# Antibody Fv substitutions against a Sphingomonas I78 family peptidase inhibitor

Target, an I78 family peptidase inhibitor from Sphingomonas (possibly a single domain): MLWLLVLAAMPQEEVGPQEDAGVCAAGQAEVLVGERYRRGVPTRAKRLSGARTVRVMWPGQMVTMDFREDRINVRVDYRRRIVAVRCG

Starting antibody Fv: VH: EVQLVESGGGVVQPGGSLRLSCVASGFTFSDAFFNWVRQAPGKGLEWVAFVNDGGDDKYYAESVRGRFTISRDDSKNTVFLQMDSLRPEDTAIYYCAKDDNDDDDGDYDYYDEHWGQGTLVTVSS VL: QSALTQPASVSGSPGQSITISCTGTSSVVGYLDGISWYRQHPGEAPKAIIFDDNKRPSGISNRFSGSKFGNTASLTISGLQAEDEADYYCAADLPSNQYLFGGGTKVTVL

This is the structural model for those sequences.
């Protein structure tokens, strides 16, 4: 009695959010606007936005026009005040 | 009630390695940021390294970058400083210091600072 | 040499006020903001006495006050007491996410 093993292509269940995807949402991070910049700001910005990475933008710093959906941008003025937070 | 206890200091030859430990108690370890700060005999304070509460942001003084590594183990309430390629100028008392990144109202209390009593590292032939 | 410049020593008599300066002297420091002040008694760990330029941690006497003008921060100790004899350090965050202490000032109470 011959048993034929047919290897059927199994359906791919590619579902569920990736817990470390780090998709940035700026809304909660807006509480940082008006605060003083300090070493803990990158940590707080990532936590409040869900972003994986942070870019801190100082006055006169050249910035690229690229967009990253997992990055929070923190703009700082010359007196070290956080003036904007934006995903990208 | 907050306590930070450093250990692992000692005498080592140039080029040697040491690992410092800082055991913490009396606060929620996972909420705290940590620093290592050193003081050479008869000299001023020098900041060495920082780790955030998640362990994902680490910063180093240029004098130790590439040689020292800060880390934390939250299951042991312990901060570490791995010191490699030690030099005579690394001779100092090494303090562990914590601050609190508690953001209750957005403009105050980012700084609830406590220091240990330090551990002496001597790098000498 | 630290890029945060402090006088090596300052002295005063009991009951007087003294002021310790902390001046940012290079582009590495940039604009001074969020200055902290630390006191260190001999043989002890440092203790923060001022943060965010002019705020006092809980338990720090209001005899200690911080101020800033231009790129110079100042610590003022009013009503000077013998226990104020110590070393004092200013410190600042750098744009590079590093931290910098000043060279320190020895305060002597005459």
């Amino acid at each position: 009695m011959l048993w034929l093993l047919v290897l059927a292509a199994m359906p791919q269940e590619e579902v569920g959010p990736q817990e470390d995807a780090g998709v940035c949402a700026a809304g909660q991070a807006e509480v940082l606007v008006g605060e003083r910049y300090r070493r803990g700001v990158p940590t707080r910005a990532k936590r409040l936005s869900g972003a994986r990475t942070v870019r801190v933008m100082w006055p006169g710093q050249m910035v690229t026009m690229d967009f990253r959906e997992d990055r929070i941008n923190v703009r700082v003025d010359y007196r070290r005040r956080i003036v904007a937070v934006r995903c990208g | 009630e907050v306590q930070l206890v450093e250990s692992g200091g000692g005498v080592v030859q140039p080029g040697g390695s040491l690992r410092l430990s800082c055991v913490a108690s009396g606060f929620t370890f996972s909420d705290a940021f940590f620093n290592w700060v050193r003081q050479a005999p008869g000299k001023g304070l020098e900041w060495v390294a920082f780790v955030n509460d998640g362990g994902d942001d680490k910063y180093y003084a240029e004098s130790v970058r590439g040689r020292f590594t800060i880390s934390r183990d939250d299951s042991k309430n312990t901060v570490f400083l791995q010191m490699d390629s030690l030099r005579p100028e690394d001779t100092a008392i090494y303090y562990c210091a914590k601050d609190d990144n508690d953001d209750d109202d957005g403009d105050y209390d980012y700084y609830d600072e406590h220091w240990g009593q330090g551990t002496l590292v001597t790098v000498s032939s | 040499q630290s890029a945060l410049t402090q006088p090596a020593s300052v002295s005063g008599s009991p009951g007087q006020s003294i002021t310790i300066s902390c001046t940012g002297t290079s582009s590495v420091v940039g604009y001074l903001d969020g200055i902290s002040w630390y006191r260190q008694h001999p043989g002890e760990a440092p203790k923060a006495i001022i943060f965010d330029d002019n705020k006092r941690p809980s338990g720090i006497s209001n005899r200690f006050s911080g101020s800033k003008f231009g790129n110079t921060a100042s610590l003022t100790i009013s009503g000077l007491q013998a226990e104020d004899e110590a070393d004092y350090y200013c410190a600042a965050d750098l744009p590079s996410n590093q931290y910098l202490f000043g060279g320190g000032t020895k305060v002597t109470v005459l």

The site was rich in arginine. It included loop residues E35 to R39, a helical stretch from G40 to R47, and a patch formed by W58, R79 and R80. The starting heavy chain met R39 and the helix, while the light chain lay across R36 to R39 and the R80 patch.

Binder residues carry the prefix H: (heavy) or L: (light) and are numbered sequentially along each chain; unprefixed residues belong to the target. All structures and binding effects here were computed, not observed. The starting design served as the first lead.

## Round 1: D to N at H:57, D to T at L:93

The substitutions were D to N at position H:57 and D to T at position L:93. H:D57 had hydrogen-bonded to T43 and formed a salt bridge with K46. L:D93 had touched R38, paired with R39 and made a backbone hydrogen bond to R80.

According to the structural model, the pair sharply decreased binding. No reliable pose emerged, possibly because two charge pairs were removed at once.

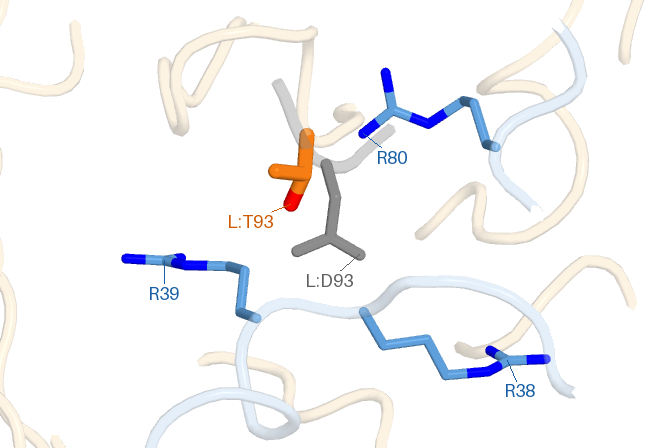
D to T at L:93 beside R38, R39 and R80, with the old side chain gray, the new one orange and target residues blue. Throughout, dashed lines are the polar contacts of just the one model drawn; the discussion ignores those that don't recur across predictions.

## Round 2: D to T at H:57, Y to D at H:110

This round combined D to T at position H:57, the partner of T43 and K46, with Y to D at position H:110, which had rested against R38.

Predicted binding worsened greatly. H:T57 only grazed T43 and K46, and H:D110 found no stable partner. A short, neutral threonine probably could not replace the attraction to lysine, although the lost R38 contact may also have mattered.

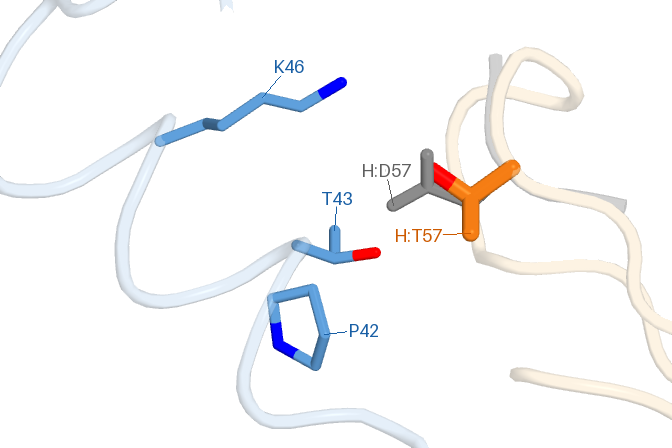
D to T at H:57, with P42, T43 and K46.

## Round 3: Y to R at H:110, D to Y at L:93

Y to R at position H:110 replaced a contact with R38, and D to Y at position L:93 replaced one with R38, R39 and R80.

With these substitutions, binding was likely to be much poorer. The pose shifted, H:R110 made no lasting contact, and L:Y93 lay against R39 without a salt bridge. Adding a positive charge and removing a negative one probably suited this basic surface badly.

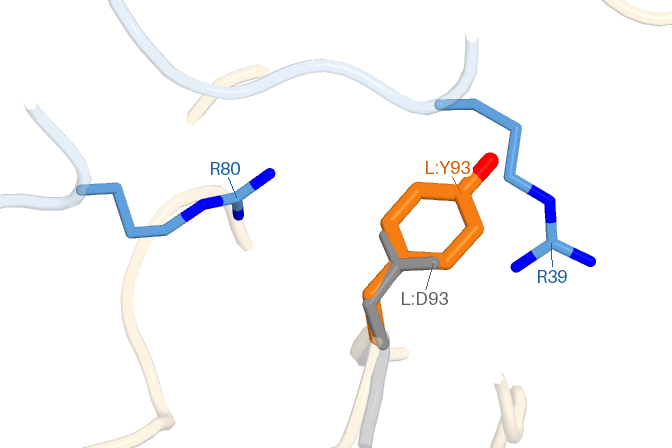
D to Y at L:93, with R39 and R80 and the old binder overlaid on the new pose.

## Round 4: N to D at H:35, Y to N at H:110

N to D at position H:35 altered a hydrogen-bond partner of R39. It came with Y to N at position H:110, the neighbor of R38.

Predicted affinity stood above that of the current lead, and both substitutions were carried forward. H:D35 formed a salt bridge with R39, while H:N110 kept contact with R38. Gaining a charge pair with almost no change in shape was a plausible cause, but neither substitution was tested alone.

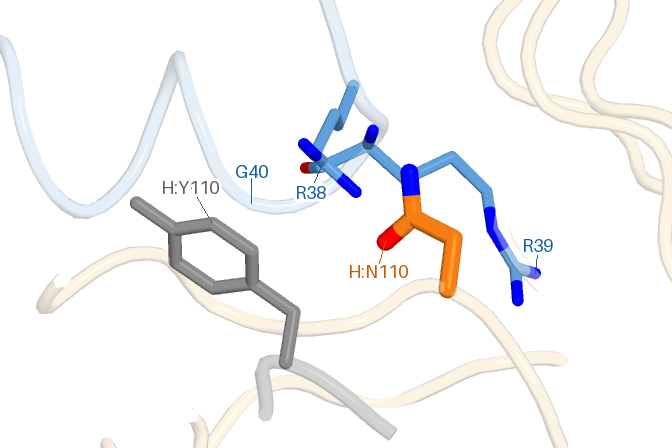
Y to N at H:110, with R38, R39 and G40 and the old binder overlaid on the new pose.

## Round 5: D to E at H:57, D to W at H:107

The substitutions were D to E at position H:57, which had bonded to T43 and K46, and D to W at position H:107, which had sat near the like-charged E35.

The model indicated that the pair increased binding, and this variant became the current lead. H:E57 gave up the T43 hydrogen bonds but kept the K46 salt bridge and reached P42. H:W107 packed against R44, and L:D33 gained a salt bridge with R38. Relief of repulsion near E35 and an aromatic surface for arginine may both have helped.

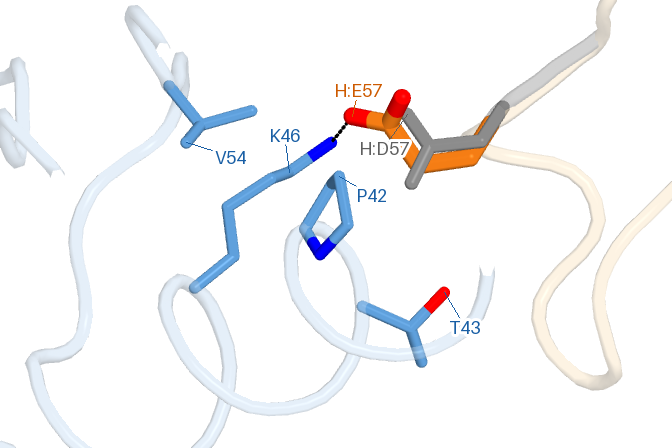
D to E at H:57, with P42, T43, K46 and V54.

## Round 6: F to Q at H:33, D to Q at L:52

F to Q at position H:33 replaced a ring lying against T43. D to Q at position L:52 replaced an acid bridging R36 and R38.

Modelled binding fell steeply. Both glutamines made only marginal contacts, and the H:E57 bridge to K46 disappeared. A neutral amide probably could not hold two arginines as the carboxylate had, and the ring's packing was lost too.

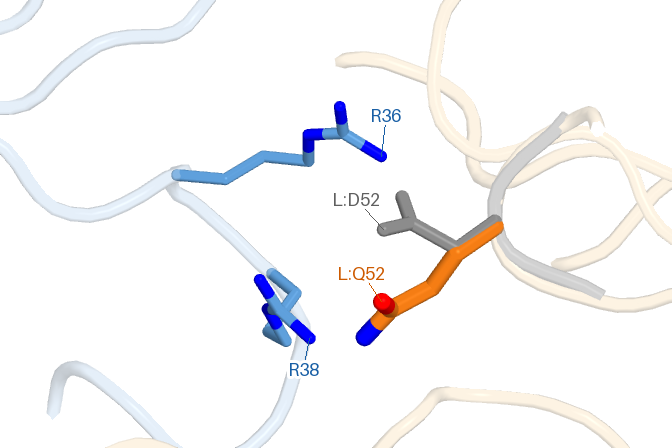
D to Q at L:52, with R36 and R38 and the old binder overlaid on the new pose.

## Round 7: F to M at H:33, Y to R at L:99

F to M at position H:33 and Y to R at position L:99 replaced rings that had contacted T43 and R39, respectively.

Binding was expected to be poorer with this pair. H:M33 had no steady contact, and L:R99 brought its positive charge close to R39. Repulsion and lost packing likely outweighed a new salt bridge between H:D99 and R39.

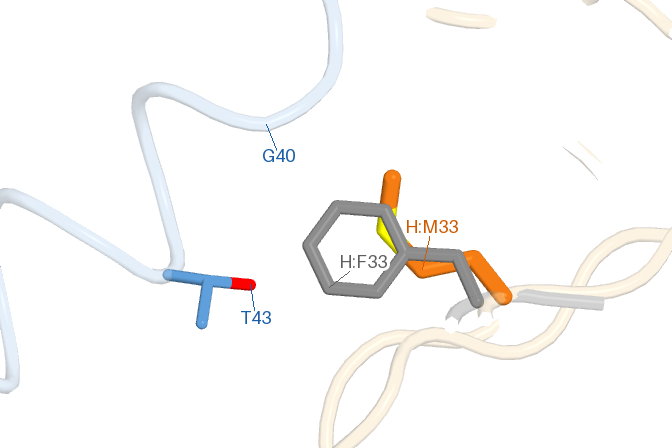
F to M at H:33, with G40 and T43.

## Round 8: D to E at L:52, L to I at L:94

D to E at position L:52 lengthened the partner of R36 and R38, while L to I at position L:94 changed a residue that had just brushed R80.

Computed affinity stood below that of the current lead. Both new residues kept the old contacts, but the bridges from L:D33 to R38 and from L:D53 to R36 were lost. The longer glutamate may have disturbed this acidic cluster.

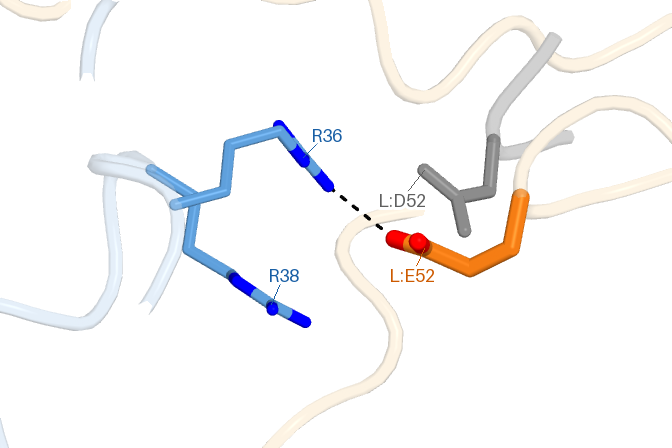
D to E at L:52, with R36 and R38.

## Round 9: Y to H at H:108, D to A at H:109

The substitutions were Y to H at position H:108 and D to A at position H:109. The tyrosine had touched L32, E35, R38, G40, V41 and R44; the aspartate had no persistent partner.

In the structural model, these changes decreased binding. H:H108 only skimmed R38, and H:A109 barely reached R36. Loss of the tyrosine's broad packing was the likelier cause.

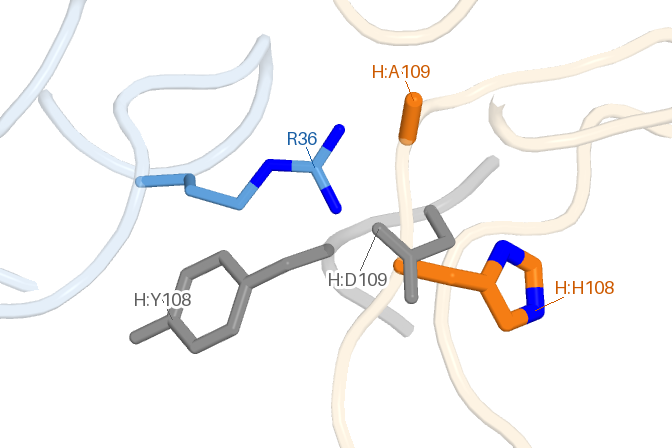
Y to H at H:108 and D to A at H:109, with R36 and the old binder overlaid on the new pose.

## Round 10: L to S at L:94, Y to V at L:99

L to S at position L:94, at the edge of R80, accompanied Y to V at position L:99, which had lain against R39.

Predicted binding worsened. L:S94 remained peripheral, and L:V99 scarcely reached R39. Together with round 7, this suggested that R39 favored an aromatic neighbor here.

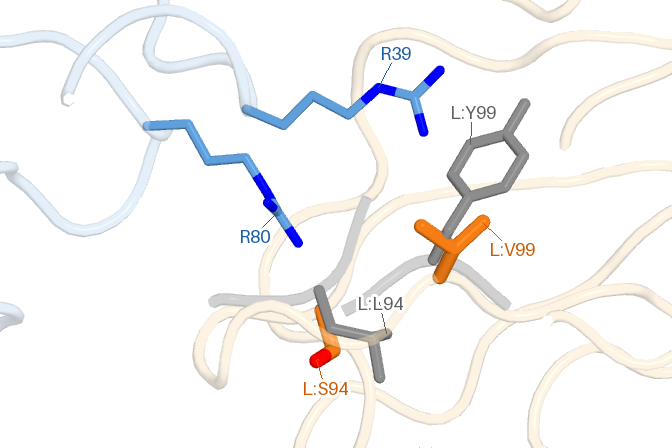
Y to V at L:99 and L to S at L:94, with R39 and R80.

## Round 11: D to S at H:53, D to G at L:33

D to S at position H:53 replaced the salt-bridge partner of R47, and D to G at position L:33 replaced a partner of R36 and R38.

The resulting binding was likely to be far poorer. Neither small residue made more than glancing contact, and L:V29 lost its backbone bond to R80. Removing charge pairs on both sides of the site probably explained the drop.

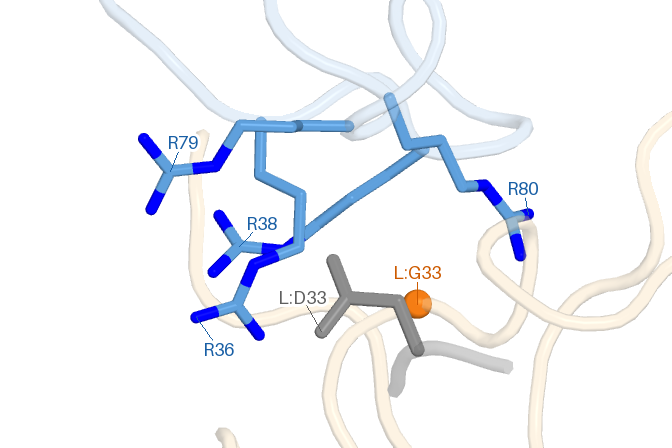
D to G at L:33, with R36, R38, R79 and R80.

## Round 12: D to I at L:33, D to F at L:52

D to I at position L:33 and D to F at position L:52 replaced two acids that had each bridged R36 and R38.

Predicted affinity stood far below that of the current lead, and the model could not place the binder confidently. Hydrophobic side chains presumably left the two arginines' charges poorly compensated.

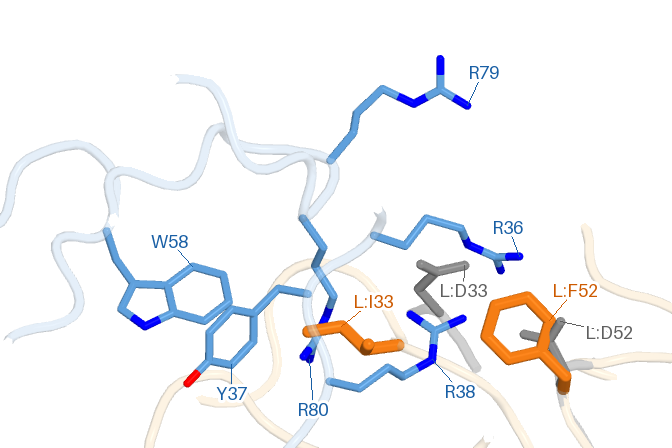
D to I at L:33 and D to F at L:52, overlaid on the earlier pose, with R36, R38 and nearby target residues.

## Round 13: D to Q at H:53, Y to F at H:59

This round made D to Q at position H:53, the partner of R47, and Y to F at position H:59, which had lightly touched R39 and P42.

According to the model, the pair greatly decreased binding. H:Q53 hydrogen-bonded to R47, H:F59 had no stable contact, and H:E57 lost its K46 bridge. A neutral hydrogen bond was apparently a poor replacement for the charge pair, though the missing hydroxyl may have contributed.

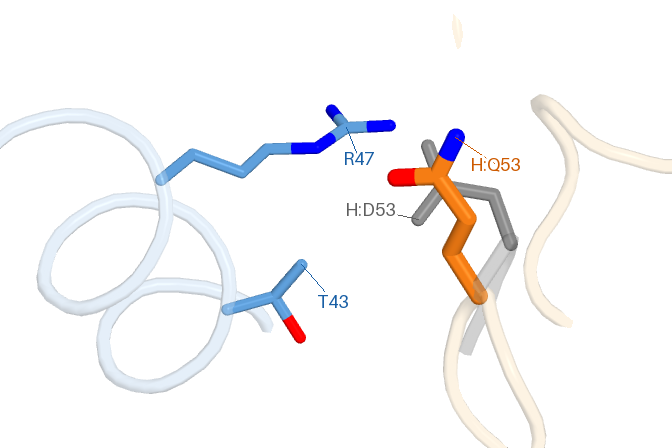
D to Q at H:53, with T43 and R47.

## Round 14: D to G at H:35, D to Q at L:33

D to G at position H:35 changed a salt-bridge partner of R39, and D to Q at position L:33 changed one of R36 and R38.

Computed binding worsened severely, with no dependable pose. Withdrawing acids from all three loop arginines was the probable reason.

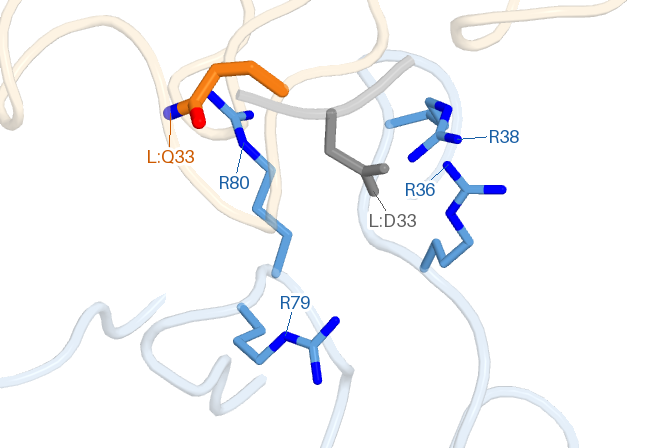
D to Q at L:33, overlaid on the earlier pose, with R36, R38, R79 and R80.

## Round 15: D to R at H:53, D to F at L:93

D to R at position H:53 reversed the charge facing R47. D to F at position L:93 replaced an acid bonded to R39's side chain and backbone and, through its own backbone, to R80.

Binding was expected to be much poorer. H:R53 sat near the like-charged R47. L:F93 contacted Y37, R38 and R39 and kept the R80 bond, but this packing apparently could not offset repulsion and two lost salt bridges.

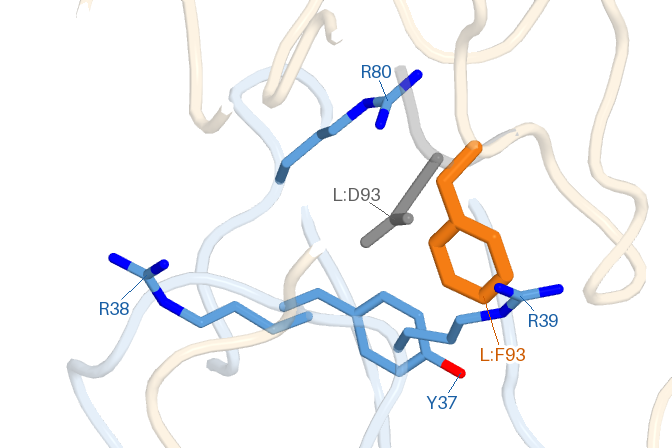
D to F at L:93, with Y37, R38, R39 and R80.

## Round 16: Y to F at L:31, D to Y at L:93

The substitutions were Y to F at position L:31, which had packed against and hydrogen-bonded to R79, and D to Y at position L:93, the partner of R39. Both backbones had bonded to R80.

Modelled affinity stood below that of the current lead. The pose shifted, though both R80 bonds survived. L:F31 kept its packing but lost the R79 hydrogen bond, and L:Y93 lay along Y37 to R39. Again, ring contacts seemed not to make up for lost polar interactions.

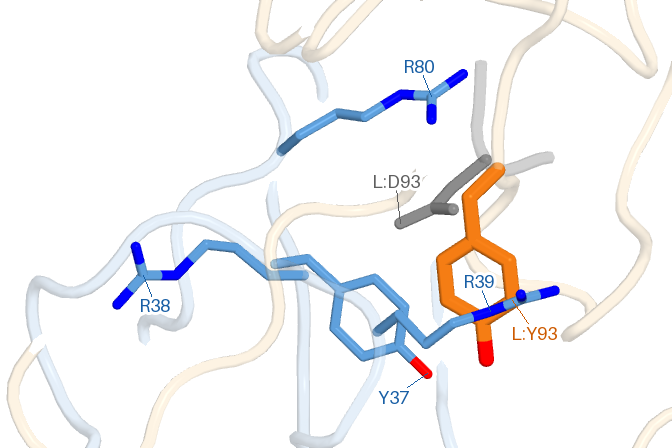
D to Y at L:93, with Y37, R38, R39 and R80.

## Final design and what the predictions favor

The best design came from round 5: VH: EVQLVESGGGVVQPGGSLRLSCVASGFTFSDAFFDWVRQAPGKGLEWVAFVNDGGDEKYYAESVRGRFTISRDDSKNTVFLQMDSLRPEDTAIYYCAKDDNDDDDGWYDNYDEHWGQGTLVTVSS VL: QSALTQPASVSGSPGQSITISCTGTSSVVGYLDGISWYRQHPGEAPKAIIFDDNKRPSGISNRFSGSKFGNTASLTISGLQAEDEADYYCAADLPSNQYLFGGGTKVTVL

It carried N to D at position H:35, D to E at position H:57, D to W at position H:107 and Y to N at position H:110. Its predicted binding was far better than the start's, with a confidently modelled interface.

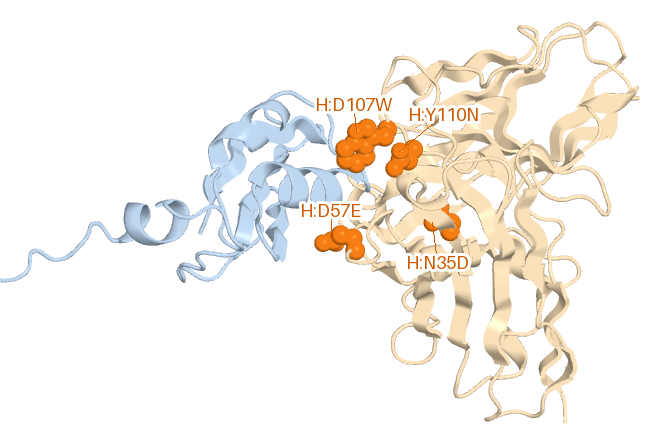
The whole final complex, with the target pale blue, the binder pale orange and side chains that differ from the start as orange spheres.

Because substitutions came in pairs, individual roles remained inferences. The predictions chiefly favored acids facing the target's positive charges: aspartates at H:35 and L:93 for R39, at L:33 and L:52 for R36 and R38, and at H:53 for R47, with glutamate at H:57 for K46. They also favored aromatic packing from H:F33 at T43, H:W107 at R44, H:Y108 across the loop and helix, L:Y99 at R39 and L:Y31 at R79. Asparagine was acceptable at H:110.

The predictions argued against neutralizing those acids, introducing arginine near this basic surface, replacing the contacting rings with smaller or flexible side chains, and, more tentatively, lengthening L:D52.